The target was an anti-anti-sigma factor from an unclassified Streptomyces, possibly just one domain of the protein.

Target sequence: MTDAPPARILRLSSTLIGPDALKITVRGELDVDSAPEFQDAVAEQLTAHAGLRSLHVDCGGLALCDSMGLSALLMVHRRTSTLGVRLHLEERPPALDRLLTVTGTLEHLTAPPVPPRLPLH

Starting antibody Fv, with the heavy (H:) and light (L:) chains each numbered sequentially: VH: EVKLVESGGGLVQPGGSLSLSCAASGFTFSDAYMTWVRQPPGKALEWLALIRSEANGDTTEYSASVKGRFTISRDNSQSILYLQMNALRAEDSATYYCTRFSLLESKYEYWGQGTTLTVSS VL: DIQMTQSPASLSVSVGETVTITCRATKNIRYRLAWYQQKQGRSPQLLVYAADELADGVPSRFSGSGSGTQFSLRINSLQSEDFGNYYCQHRSYLRATFGGGTKLEIK

Here is the predicted structure of the unmutated complex.
């Protein structure tokens, strides 16, 4: 049995992994050409699944993430934070971890979301 | 089953206007990116316009050849895609197809049968 | 803008032959090239995407290859249902550009 060939075109799939947790699996290249597609797809999934507590992005099939790919991850993090959804970047390849470390974005992208402001009293 | 049916083609004089429609079924229309592509008789396909999903704001993109003259729109409650065509020219004579773009699979899938526009005096 | 040039413009061959159709892009598009088949009076059908990945349900006698600026579609052991027009397509995000087409006729 052979695995599917490594995808170069960005491909996404989504699966609920709990009543309030969604997993998006990423395969292929996240770069200048595909970054807008990734952002669009995440926005669509977040709208379709209102009330999520967490979004899990499985990066295990990610073949490339350049600076535009990083920008897309940062925008997704902003969107999930605005919604109070915890972002998890899972199965990160070593190249992605190096990019996140060198750019100083690893903690930002993997930290829990900041709680909403409490009402003033 | 995904089904796309274009209609509204016909004979129009230069400078005239015509509106095409594409009735969609078999999928959640408001989640889809929808596209118009045309093919002049005996010639190559030409991408014209795209409208994003409701979750991504129903925003639009146009080719330079039709920007300012054509307007893509959608009625998500009726699952109908539209193309309003103004200031028609002889070179706009073609078969017009609607097609669905899959964000998750990053490809154009599912095409209608086409509707034909003839612009002549 | 990126333009796609296909060759040959037409090709007349017998059933059982192997054919190759080429597509050249005006700039490096890496692997972002698809091939479509269009039979007369029908809408286009996707054959190959990402230069060399077969779409679901496409017979294995079809194959794509190439990268950068030069791409090929190969049809091994041509069958009578394979005649029609073939188009290459480049896509960057949402915008697509099609090649001029190759008409494949059965001799």

All structures and outcomes here were computed rather than measured, so real binding may differ.

## Variant 1: H:106, L:32 and L:91

H:S106K/L:R32K/L:R91E scored far below the starting design. In the original, H:Ser106 in CDR-H3 hydrogen-bonded to Glu37 on a target helix, and L:Arg91 in CDR-L3 formed a salt bridge with the same residue. L:Arg32 in CDR-L1 paired with the target's Asp31 and Asp33. The variant could not be placed reliably, but putting a glutamate opposite Glu37 plausibly turned attraction into repulsion.

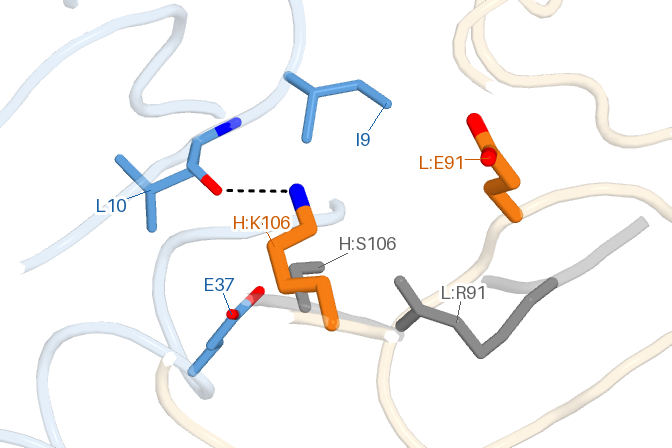
H:S106K and L:R91E near Ile9, Leu10 and Glu37, with old side chains gray, new ones orange and target residues blue. Here and below, any dashes link polar atoms that lie close in one sampled model; the discussion ignores those that don't recur across predictions.

## Variant 2: H:105 and L:93

H:E105D/L:Y93V brought a large predicted loss. H:Glu105 had only grazed the target's Arg11, whereas L:Tyr93 in CDR-L3 lay against Pro36, Glu37 and Asp40 and hydrogen-bonded to Asp40. Valine has neither the broad ring nor the hydroxyl, making it the likelier cause, although no dependable complex emerged to check this.

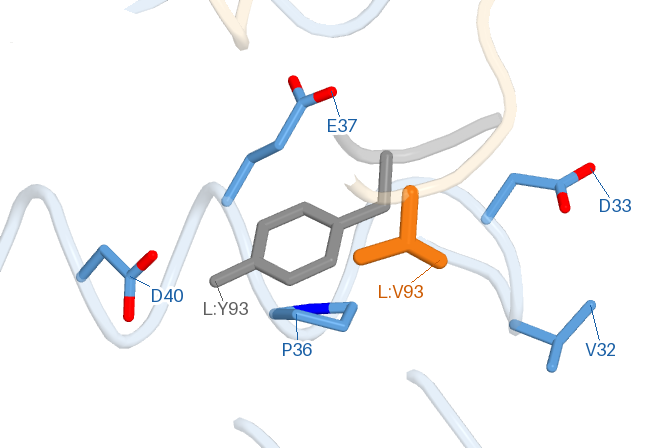
L:Y93V with Asp33, Pro36, Glu37 and Asp40, the variant overlaid on the earlier pose.

## Variant 3: H:52 and L:30

H:R52K/L:R30K was predicted to boost binding and became the baseline. In CDR-H2, H:Arg52 had hardly reached Asp40, but lysine formed a salt bridge with it. L:Lys30 preserved the bridges to Glu29 and Asp31 in a target loop.

Elsewhere, L:Arg32 gained a bridge to Glu37 and H:Asp31 no longer sat close to the like-charged Glu44, while H:Leu104 and H:Ser106 lost hydrogen bonds. Better charge pairing may explain the gain, though neither change was tested alone.

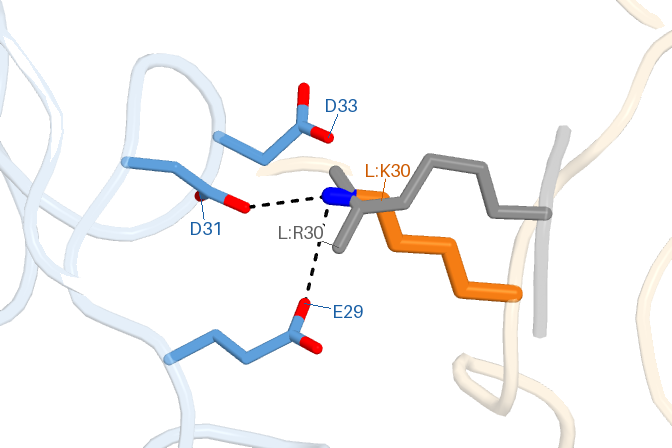
L:R30K beside the target's Glu29, Asp31 and Asp33.

## Variant 4: H:55 and L:31

H:A55V/L:Y31N scored below the baseline. Valine at H:55 in CDR-H2 rested against Glu44 and Thr47, just as alanine had. Asparagine at L:31 kept the tyrosine's contact with Arg8 and also reached Ile9, hydrogen-bonding to its backbone. These contacts did not explain the drop.

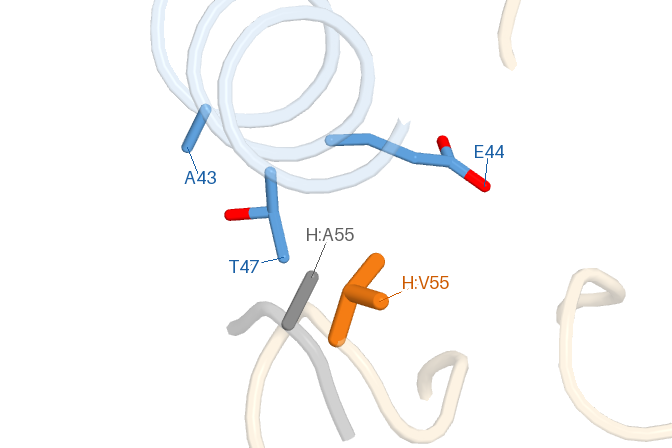
H:A55V next to Ala43, Glu44 and Thr47.

## Variant 5: H:104, L:32 and L:53

H:L104F/L:R32K/L:E53G was predicted to be tolerated, scoring about level, and the baseline stayed. H:Leu104 in CDR-H3 had touched Leu12 on a target strand. The larger phenylalanine also covered Ser13, Ser14, Ala41 and Gln45, and its backbone hydrogen-bonded to that of Leu12.

L:Lys32 traded the Glu37 bridge for bridges to Asp31 and Asp33. Glycine at L:53 in CDR-L2 gave up a bridge to Arg11, while H:Glu105 acquired one. Gains and losses may have canceled.

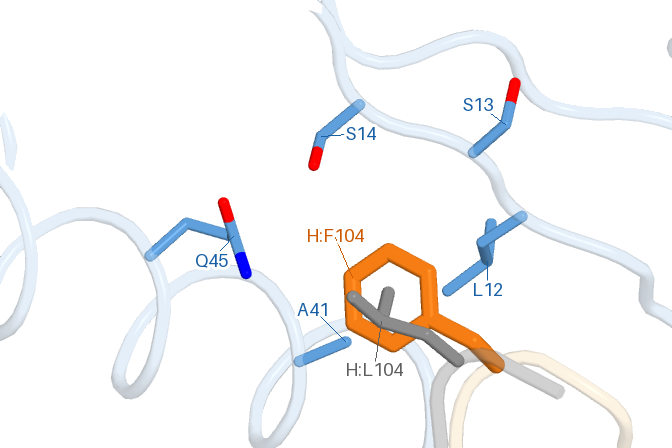
H:L104F among Leu12, Ser13, Ser14, Ala41 and Gln45.

## Variant 6: H:56 and H:103

H:N56D/H:L103I was predicted to be very damaging, and its position on the target was uncertain. H:Asn56 in CDR-H2 had hydrogen-bonded to the backbone of Asp40. Aspartate lacks the amide donor and would bring negative charge to an acidic surface. Isoleucine, which branches nearer the backbone, may also have fitted less well where H:Leu103 met Glu37 and Asp40.

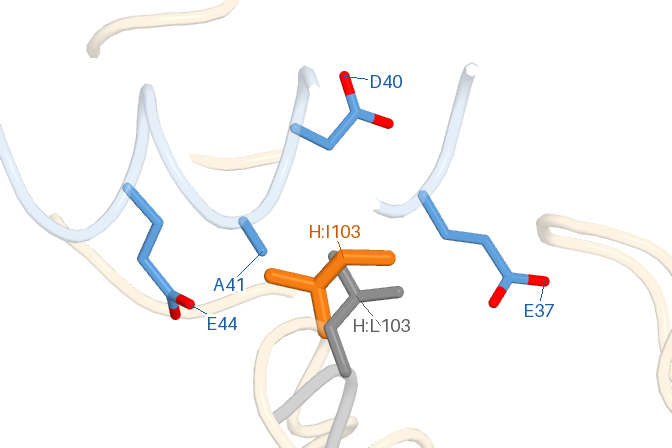
H:L103I with Glu37, Asp40, Ala41 and Glu44.

## Variant 7: H:52, H:105 and L:32

H:K52R/H:E105K/L:R32K fell far below the baseline. Arginine at H:52 kept the Asp40 bridge, and neither residue at H:105 made a lasting contact. L:Lys32 still touched Ile9 but lost Asp33 and the Glu37 bridge, and H:Ala55 left Glu44. Since L:R32K had also appeared in the tolerated variant 5, it could not simply be blamed, and the size of the loss remained unexplained.

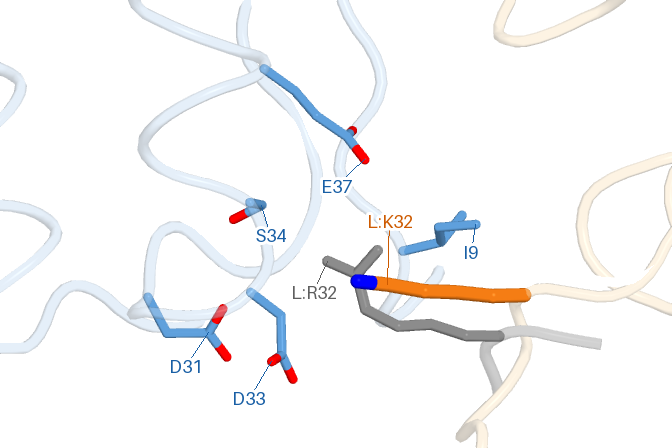
L:R32K near the target's Ile9, Asp31, Asp33 and Glu37.

## Variant 8: H:104, H:107, L:30 and L:32

A large predicted loss followed H:L104T/H:K107T/L:K30R/L:R32K. Small, polar threonine at H:104 gave up the leucine's contact with Leu12 and only skimmed the target, while H:107 stayed out of contact. L:Arg30 and L:Lys32 both bridged to the acidic loop, though the latter lost Glu37.

H:Ala55 also lost Thr47, H:Leu103 lost Asp40, and H:Asn56 lost its backbone hydrogen bond. Salt bridges at the loop apparently could not make up for a looser heavy chain.

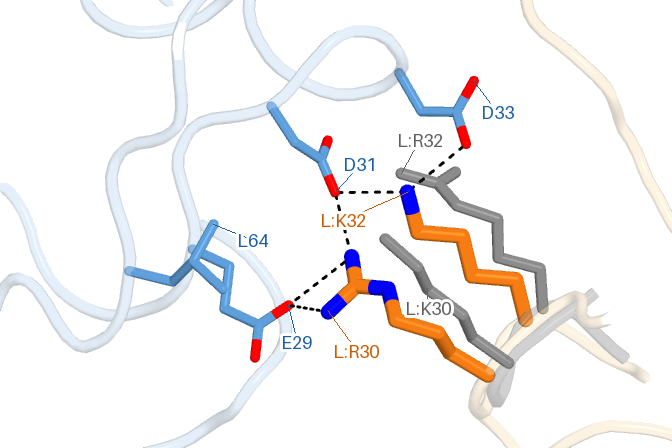
L:R32K and L:K30R with the target's Glu29, Asp31 and Asp33, the old binder overlaid on the new pose.

## Variant 9: H:33, H:56 and L:93

H:Y33K/H:N56D/L:Y93V was predicted to diminish binding sharply and yielded no trustworthy complex. H:Tyr33 in CDR-H1, H:Asn56 and L:Tyr93 had each pressed against Asp40 and hydrogen-bonded to its side chain or backbone. Lysine could in principle pair with that aspartate, but charge alone probably could not replace such a closely fitted surround.

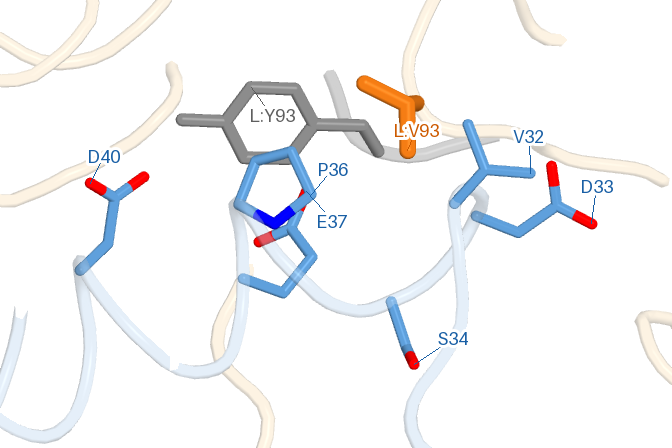
L:Y93V beside Asp33, Pro36, Glu37 and Asp40.

## Variant 10: H:52 and H:53

H:K52R/H:S53Y scored far below the baseline. H:Lys52 had bridged to Asp40, and H:Ser53 had hydrogen-bonded to Glu44, one helical turn along. Tyrosine may have been too bulky for the serine's place, although the modeled complex was too uncertain to show a clash.

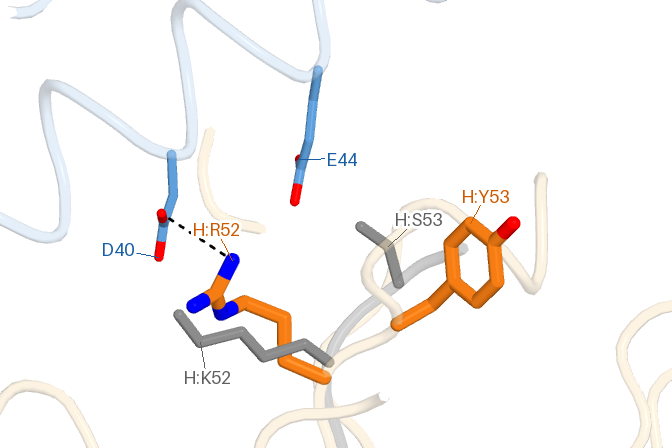
H:K52R and H:S53Y with Asp40 and Glu44.

## Variant 11: H:56 and L:32

For H:N56H/L:R32W, the predicted loss was large, with no reliable placement. Histidine may not have reproduced the hydrogen bond from H:Asn56 to the Asp40 backbone. Tryptophan added bulk where L:Arg32 had fitted against Ile9 and Asp33, and it had no charge to pair with Glu37. Either could have been responsible.

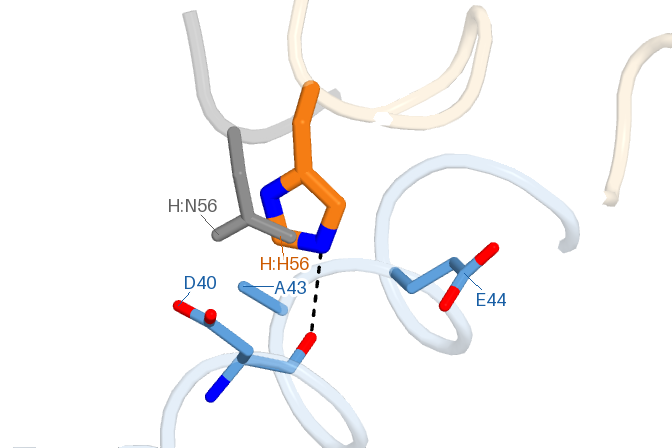
H:N56H near Asp40, Ala43 and Glu44.

## Variant 12: H:31, H:101 and H:102

H:D31N/H:F101L/H:S102N was predicted to be advantageous and became the baseline. H:31 in CDR-H1 only brushed Glu44 before and after, and the CDR-H3 positions had no persistent target contact. Salt bridges did appear from H:Glu105 to Arg11 and from L:Lys30 to Asp33. Removing a negative charge near Glu44 may have helped, as may an indirect adjustment of CDR-H3.

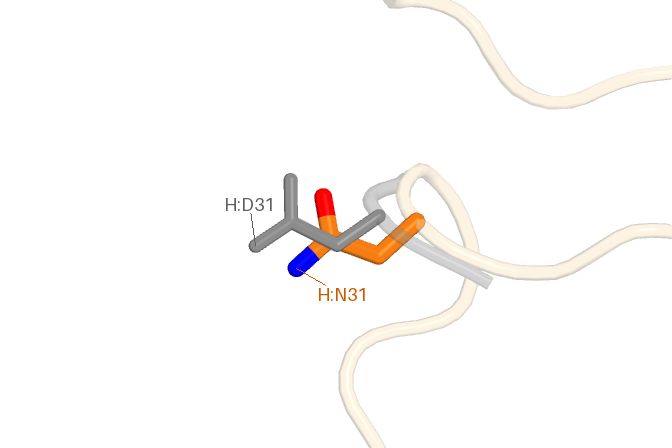
H:D31N, with no target residue near enough to draw.

## Variant 13: H:32, H:58, H:109 and L:31

H:A32Y/H:D58E/H:E109D/L:Y31E gave a predicted gain and was carried forward as the baseline. Only L:31 held a steady target contact. Glutamate there still lay against Arg8 and Ile9, but hydrogen-bonded to the backbone of Ile9 instead of Arg8.

The antibody also shifted, bringing H:Tyr33 and H:Ser53 against Glu44 and H:Leu103 against Ala41. This closer fit to the helix may have outweighed the lost contacts, including those of H:Asn56 with Glu44 and H:Glu105 with Arg11. No single change could be credited.

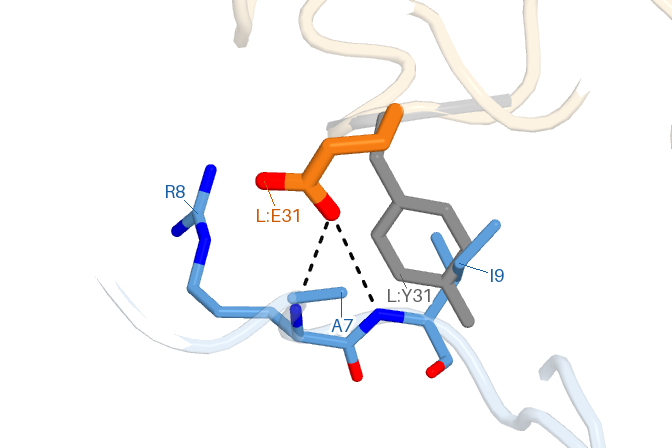
L:Y31E with Ala7, Arg8 and Ile9, the old binder overlaid on the new pose.

## Variant 14: H:53 and L:30

H:S53R/L:K30T was predicted to be strongly damaging. The long arginine hydrogen-bonded to Thr47 and the Ala43 backbone rather than to the serine's partner, Glu44. Threonine at L:30 touched Ala7 and Ile9 but lost the bridges to Glu29 and Asp31. The antibody moved, and H:Tyr33 and H:Ala55 each lost contact with part of the helix, suggesting that the new bonds came at the cost of overall fit.

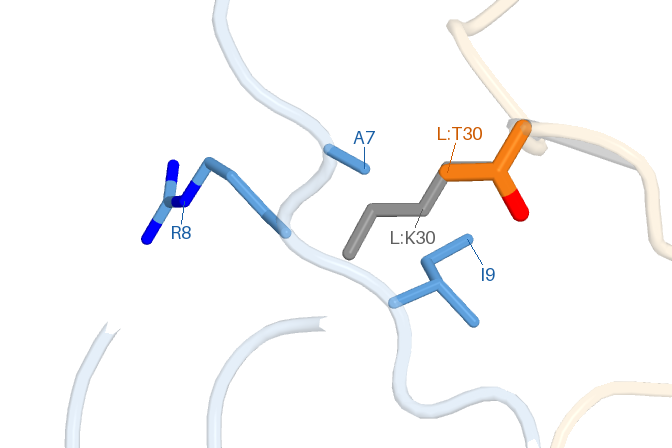
L:K30T with Ala7, Arg8 and Ile9, the old binder overlaid on the new pose.

## Variant 15: H:104 and L:91

H:L104R/L:R91N ended far below the baseline. Arginine at H:104 retained Leu12 but lost the leucine's contacts with Ser13 and Gln45. Short, neutral asparagine at L:91 lost the Glu37 bridge and found no other partner. L:Arg32 picked up Glu37, which apparently did not compensate, and L:Lys30 and L:Glu31 no longer rested against Ile9.

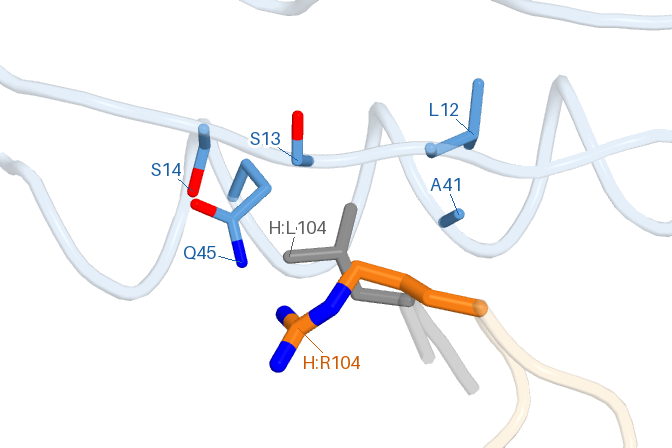
H:L104R among Leu12, Ser13, Ser14, Ala41 and Gln45.

## Variant 16: H:104, L:31 and L:91

H:L104V/L:E31V/L:R91K was predicted to diminish binding. Lysine at L:91 preserved the Glu37 bridge, but the shorter valine at H:104 touched Leu10 in place of Leu12, Ser13 and Gln45. Valine at L:31 kept Arg8 and lost Ile9, including the hydrogen bond. The helix contacts gained in variant 13 also disappeared, so a less snug fit was a plausible cause.

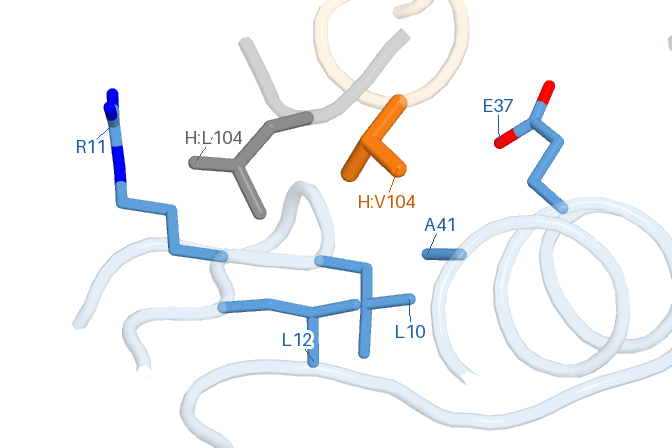
H:L104V with Leu10, Arg11, Leu12 and Ala41, the old binder overlaid on the new pose.

## Variant 17: H:53, H:104, L:29 and L:93

H:S53T/H:L104M/L:I29T/L:Y93D produced a large predicted loss. Threonine at H:53 and methionine at H:104 kept their predecessors' contacts, and methionine added a backbone hydrogen bond to Leu12. L:29 stayed clear of the target. Aspartate at L:93, however, lost the tyrosine's whole hold on Pro36, Glu37 and Asp40. An acid facing these acids was the most likely cause.

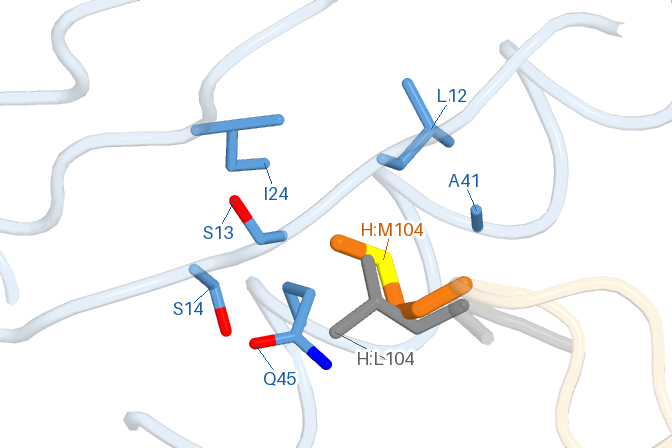
H:L104M among Leu12, Ser13, Ser14, Ala41 and Gln45.

## What the predictions favored

The best design was variant 13, which also carried the changes from variants 3 and 12. It scored far above the start and had a confidently predicted interface.

Final sequence: VH: EVKLVESGGGLVQPGGSLSLSCAASGFTFSNYYMTWVRQPPGKALEWLALIKSEANGETTEYSASVKGRFTISRDNSQSILYLQMNALRAEDSATYYCTRLNLLESKYDYWGQGTTLTVSS VL: DIQMTQSPASLSVSVGETVTITCRATKNIKERLAWYQQKQGRSPQLLVYAADELADGVPSRFSGSGSGTQFSLRINSLQSEDFGNYYCQHRSYLRATFGGGTKLEIK

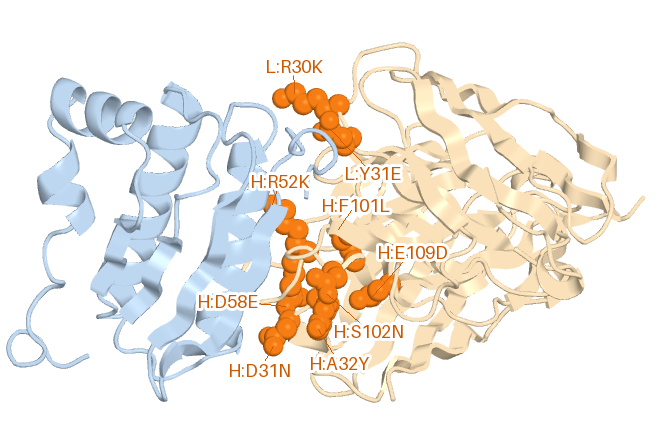
The final complex, with the target pale blue, the binder pale orange and side chains that differ from the start as orange spheres.

Changes were always made in groups, so preferences at single positions remain inferences. Above all, the predictions favored a close fit to the acidic helix. Asp40 was surrounded by hydrogen-bonding tyrosines at H:33 and L:93, asparagine at H:56 and lysine at H:52. Glu37 favored a positive charge at L:91, and Glu44 suited small residues, serine at H:53 and alanine at H:55.

Beside them, H:Leu103 lay along the helix, and H:104 favored a sizable hydrophobic side chain against Leu12, with leucine retained and phenylalanine apparently tolerated. The light chain matched the remaining charges: L:Lys30 paired with Glu29 and Asp31, while L:Asp52 and L:Glu53 paired with Arg11. L:Glu31 lay against Arg8 and Ile9, and L:Arg32 against Ile9.

The predictions argued against acids at H:56, L:91 or L:93, bulky residues at H:53, short or charged ones at H:104, and giving up either tyrosine around Asp40.